# Substitutions in an antibody Fv against SdhE

The target was the FAD assembly factor SdhE from Thiomicrorhabdus.

Target sequence (residues cited without a chain prefix): MNDMESQQSFEIWKKQMRFAAKRGNLETELLLVKFINQLQFYPQEDRQHLQQLLAQSDQDLFCWLLQASEHVDPACDDSIPAQFRSLIQQIKTVYLS

Starting Fv (heavy chain HC and light chain LC, each numbered sequentially): VH: EVQLVESGGGLVQPGGSLRLSCAASEFTISINLMSWVRQAPGKGLEWVSVISIVGSTYYADSVKGRFTISRDNSKNTLYLQMNSLRAEDTGVYYCARHGSSESTYWGQGTLVTVSS VL: DIQMTQSPSSLSASVGDRVTITCQASQDVLDYLNWYQQKPGKAPKLLIFDATNLVTGVPSRFSASGSGTDFTFTISSLQPEDIATYYCHQYLKLPFTFGQGTRLEIK

All structures and effects on binding described here were computed, not measured.

## HC I31N

In CDR-H1, HC I31 packed against F62 and made a backbone hydrogen bond to N25. The asparagine variant came out ahead in the prediction and became the incumbent. Both interactions persisted, so the contacts did not explain the gain.

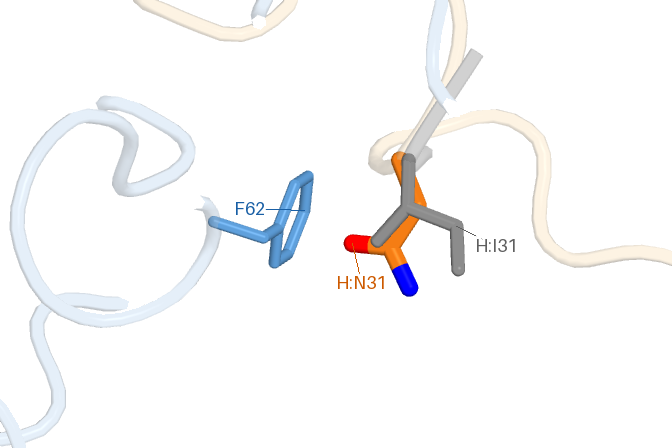
HC I31N beside F62, with the old side chain gray, the new one orange and target residues blue. Only one of the repeated predictions is pictured each time, with dashes for its possible hydrogen bonds; only those that persist from model to model count as bonds in the text.

## HC H98I

HC H98, in CDR-H3, only grazed L26. With isoleucine, predicted binding was reduced. The new side chain was equally peripheral, while LC L30 lost its packing on R18, suggesting an indirect effect, perhaps through loop shape.

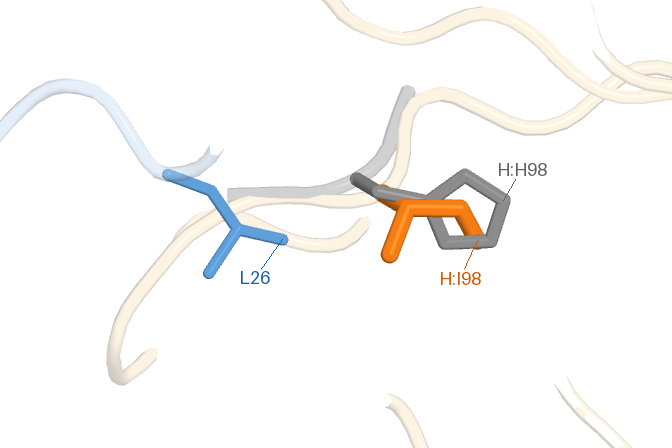
HC H98I near L26.

## HC V54S

HC V54, in CDR-H2, rested against L66. Serine was inferior by the score. It merely brushed E27, L66 and V72, probably being too small and polar to replace valine's packing. Salt bridges from HC R71 to E70 and LC D31 to K22 also disappeared.

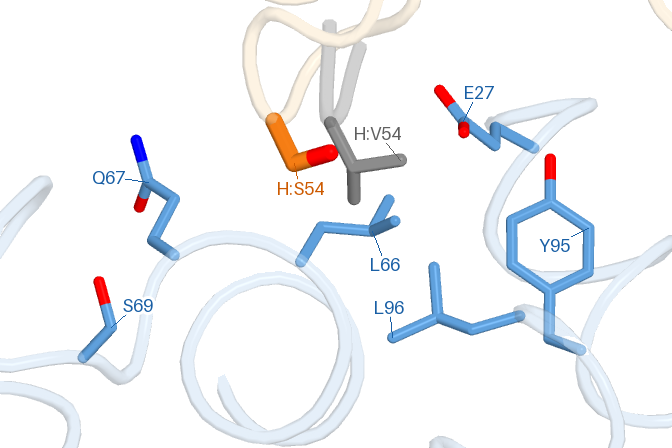
HC V54S with E27, L66 and neighboring target residues.

## LC D31N and LC Y32L

In CDR-L1, LC D31 formed a salt bridge with K22, while LC Y32 hydrogen-bonded to E29 and packed on E29 and target L30. The variant fell far behind in the prediction, and no reliable binding geometry emerged. Removing the charge, the tyrosine's hydroxyl and ring, or both could have been responsible.

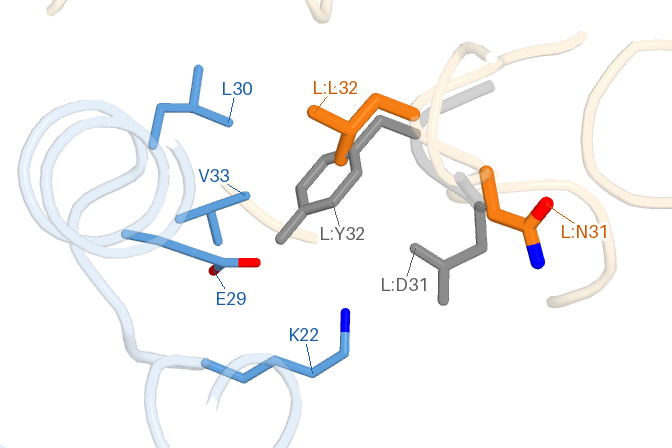
LC D31N and Y32L laid onto the incumbent's pose, with K22, E29 and target L30.

## HC S100L and LC L92N

HC S100 hydrogen-bonded to E29 and the R23 backbone; LC L92, in CDR-L3, lightly touched target L30 and V33. Predicted binding was greatly reduced, and the Fv could not be placed confidently. Leucine's bulk and missing hydroxyl offered a plausible cause, although the LC substitution could also have contributed.

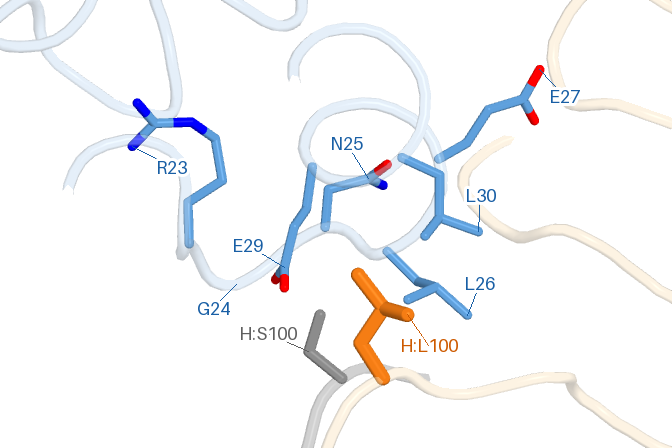
HC S100L laid onto the incumbent's pose, near R23 and E29.

## HC G99V and LC Y91S

Both positions faced L26, which HC G99 skimmed and LC Y91 packed against. This pair was far inferior by the score and yielded no dependable pose. Serine may have left L26 poorly covered, or branched valine may have strained CDR-H3.

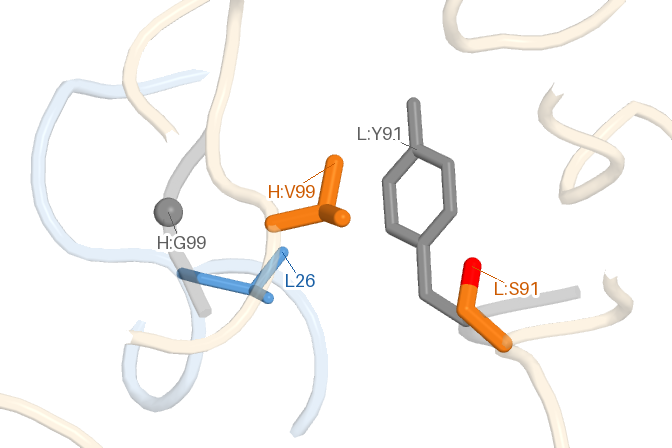
HC G99V and LC Y91S laid onto the incumbent's pose around L26.

## LC Y32R

LC Y32, with its hydrogen bond to E29 and packing on E29 and target L30, was now replaced alone. Arginine came out far behind in the prediction. It formed a salt bridge with E29 and a hydrogen bond to the R18 backbone, but lay against the positively charged K22. The packing on target L30 vanished, as did the HC S100 bond to E29. Repulsion and lost packing probably outweighed the new ion pair.

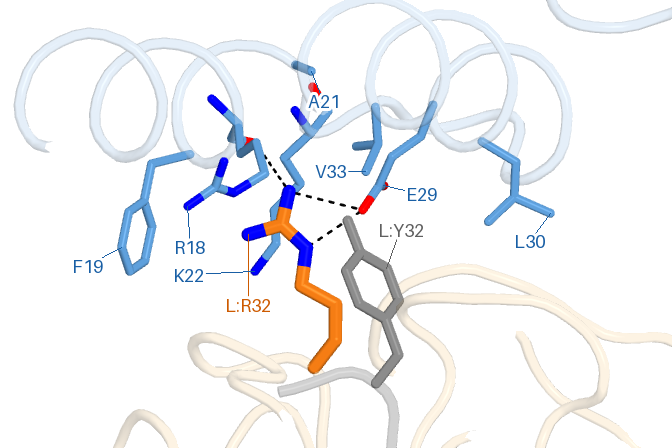
LC Y32R among R18, K22, E29 and target L30.

## HC N31F and LC F96L

HC N31 contacted N25 and F62, and LC F96 packed on the target's L26 and L30. Together, the substitutions sharply reduced predicted binding. HC F31 preserved its contacts, but LC L96 had no stable contact, and HC L33 lost L26 and E27. Uncovering the target leucines seemed the likelier cause, though neither substitution was isolated.

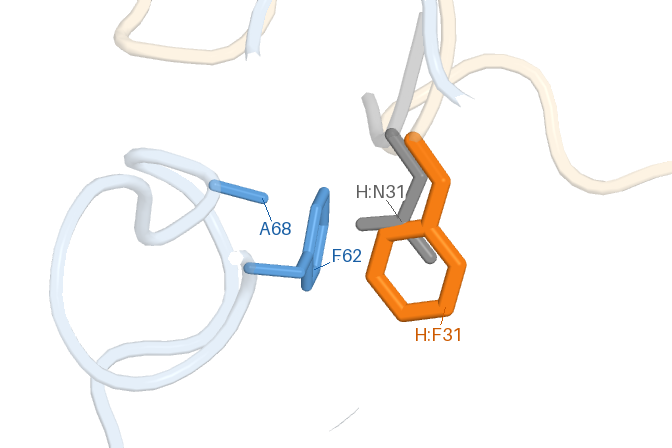
HC N31F with F62 and A68.

## HC I53V and HC V54R

HC I53 made a backbone hydrogen bond to E27 and packed on E27, F62 and L66; HC V54 packed on L66. Predicted binding was improved, and both substitutions entered the incumbent.

HC V53 kept isoleucine's contacts. HC R54 added a salt bridge with E27, packed on target L31 and L66, and hydrogen-bonded to the K92 and V94 backbones. Arginine's long aliphatic stem and charged tip plausibly suited this mixed surface, although the gain belonged to the pair. The HC R71 bridge to E70 was lost, suggesting it was dispensable.

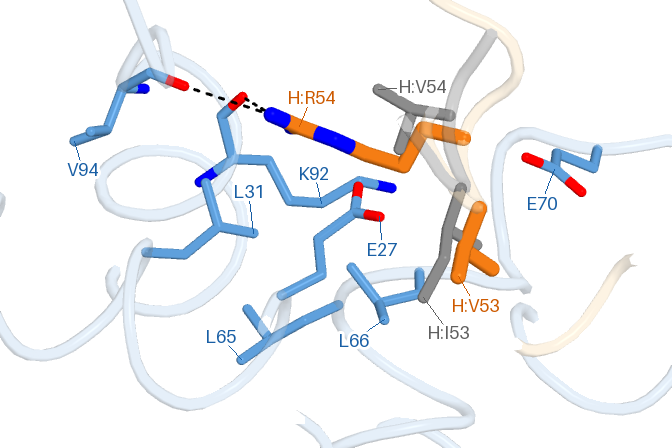
HC I53V and V54R with target E27, L31, L66, K92 and V94.

## HC N31L and LC D50N

HC N31 still engaged N25 and F62, while LC D50, in CDR-L2, now made only marginal contact with K22. Predicted binding was essentially unchanged, so the incumbent stayed. Both replacements reproduced those contacts. HC position 31 bonded through its backbone, which may explain why leucine was tolerated.

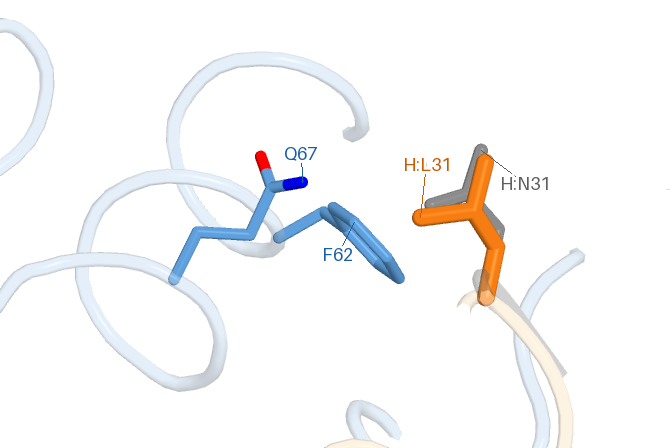
HC N31L beside F62 and Q67.

## HC H98F and HC G99S

HC H98 and G99 each had just a glancing contact with L26. The variant was superior by the score, and both substitutions were carried forward. Neither new residue engaged L26 more closely. LC F96 gained packing on L26, while HC S100 lost its own, along with its bond to R23. A subtle reshaping of CDR-H3 was possible, but the contacts gave no clear explanation.

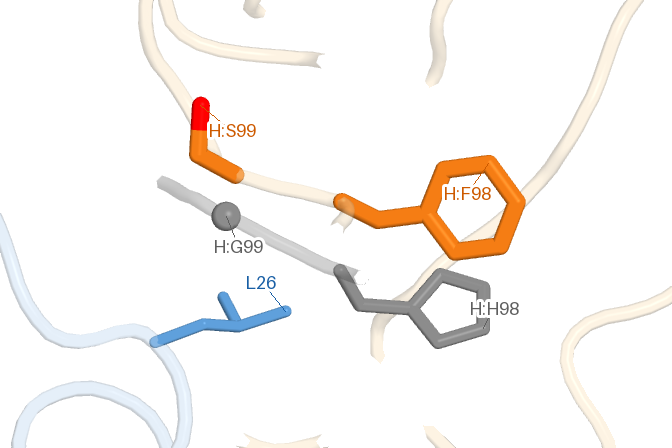
HC H98F and G99S near L26.

## HC S52T and HC R54L

HC S52 lay at the edge of E27, whereas HC R54 bridged to E27, packed on target L31 and L66, and bonded to the K92 and V94 backbones. This variant came out behind in the prediction. Threonine remained peripheral, and leucine packed on L66 and Y95 without any polar bonds. LC L94 also lost target L96 and S97. Removing arginine's network was the likelier cause.

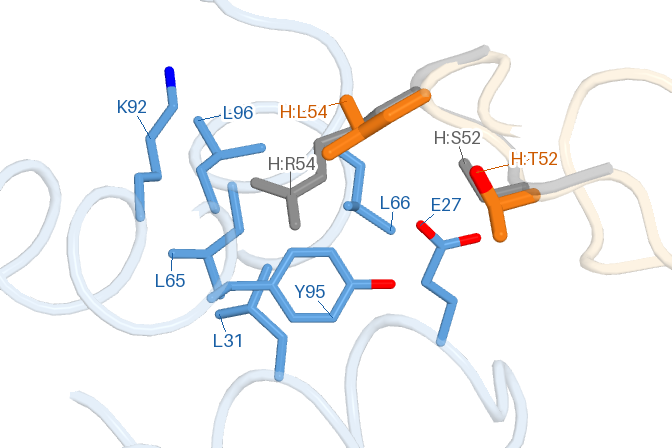
HC S52T and R54L with E27, L66, K92 and Y95.

## LC L30Y and LC L92I

LC L30 packed on R18, and LC L92 brushed the target's L30, V33, K34 and L96. The variant finished about level in the prediction and was not kept. Tyrosine retained R18 and added packing and a hydrogen bond with N37, while isoleucine remained loosely engaged. The extra contacts brought no evident benefit.

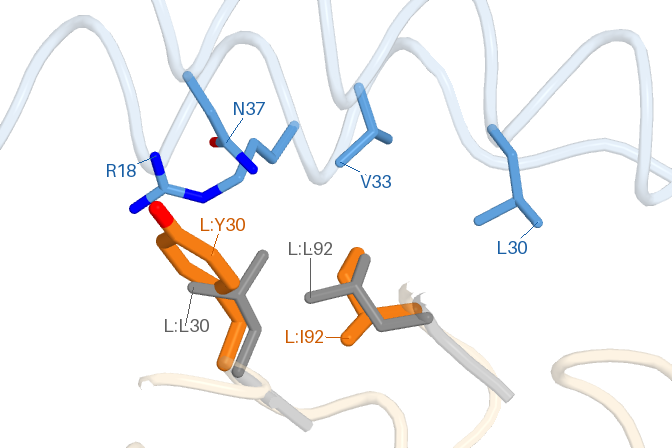
LC L30Y and L92I with target R18, L30, V33 and N37.

## LC Y91I and LC L92F

LC Y91 packed on L26, while LC L92 still made only light contacts around V33 and K34. With this pair, predicted binding was improved, and the variant became the incumbent. LC I91 maintained the L26 packing, and LC F92 packed on K34 and made a backbone hydrogen bond to it. The ring may have settled against lysine's aliphatic stem, though either substitution could have contributed. HC R54 lost its bond to V94.

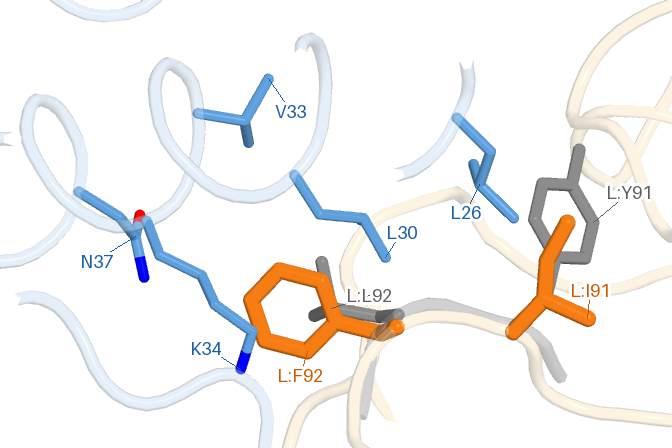
LC Y91I and L92F with L26, V33 and K34.

## HC R54Y and HC S99W

HC R54 engaged the target's E27, L31, L66 and K92; HC S99 scarcely reached L26. The double aromatic variant was far inferior by the score, with no trustworthy placement. Tyrosine could not supply the salt bridge, and tryptophan may have crowded a position that had accommodated glycine and serine.

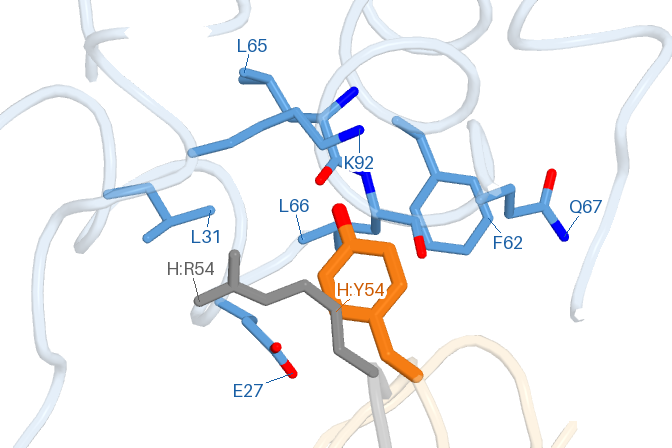
HC R54Y laid onto the incumbent's pose, with E27, L66 and K92.

## HC R54L and LC F92L

HC R54 held its network around E27, and LC F92 lay against K34. Two leucines left the variant far behind in the prediction. HC L54 again packed only on L66 and Y95, and LC L92 just grazed target L30 and V33. Other LC contacts with target V33, L96 and S97 were lost. Weakening both chains' footholds probably explained the large drop.

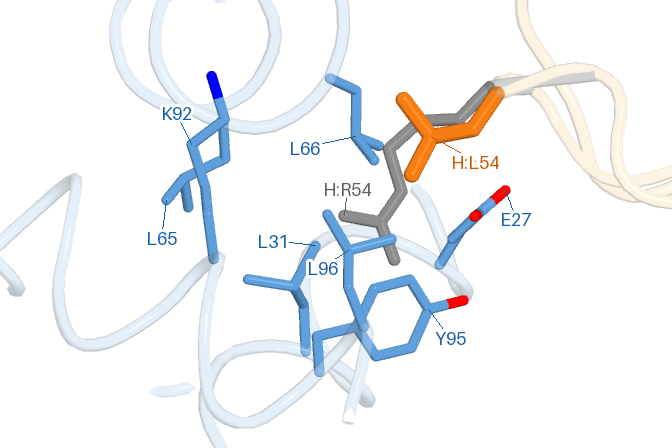
HC R54L with E27, L66, K92 and Y95.

## What the target wants from a binder

The best design combined HC I31N, I53V, V54R, H98F and G99S with LC Y91I and L92F. It was far superior to the start by the score, with a confidently predicted interface.

Final sequence: VH: EVQLVESGGGLVQPGGSLRLSCAASEFTISNNLMSWVRQAPGKGLEWVSVISVRGSTYYADSVKGRFTISRDNSKNTLYLQMNSLRAEDTGVYYCARFSSSESTYWGQGTLVTVSS VL: DIQMTQSPSSLSASVGDRVTITCQASQDVLDYLNWYQQKPGKAPKLLIFDATNLVTGVPSRFSASGSGTDFTFTISSLQPEDIATYYCHQIFKLPFTFGQGTRLEIK

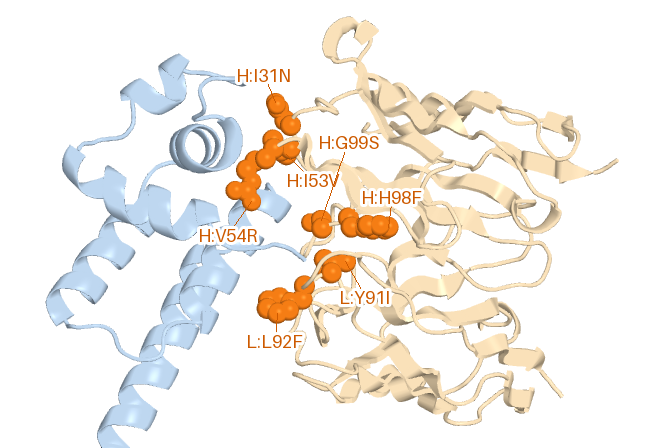
The final complex, with the target pale blue, the binder pale orange and substituted side chains as orange spheres.

The predictions favored hydrophobic cover over the helical target residues L26 and L30, supplied by HC L33 and LC I91, F96 and Y32. Beside this patch, E29 was best served by the hydroxyls of LC Y32 and HC S100.

Around E27, F62 and L66, they favored a branched hydrophobic residue at HC 53 and arginine at HC 54, which combined packing, a salt bridge and a bond to the K92 backbone. HC N31 added contacts with N25 and F62. The favored design also placed an aromatic ring at LC 92 against K34, and phenylalanine and serine at HC 98 and 99, whose roles remained unclear.

The predictions argued against arginine at LC 32 near K22, serine at HC 54 and isoleucine at HC 98. Less certainly, because the substitutions came in pairs, they disfavored giving up HC R54, adding bulk at HC 99 or 100, and placing serine at LC 91 or leucine at LC 96.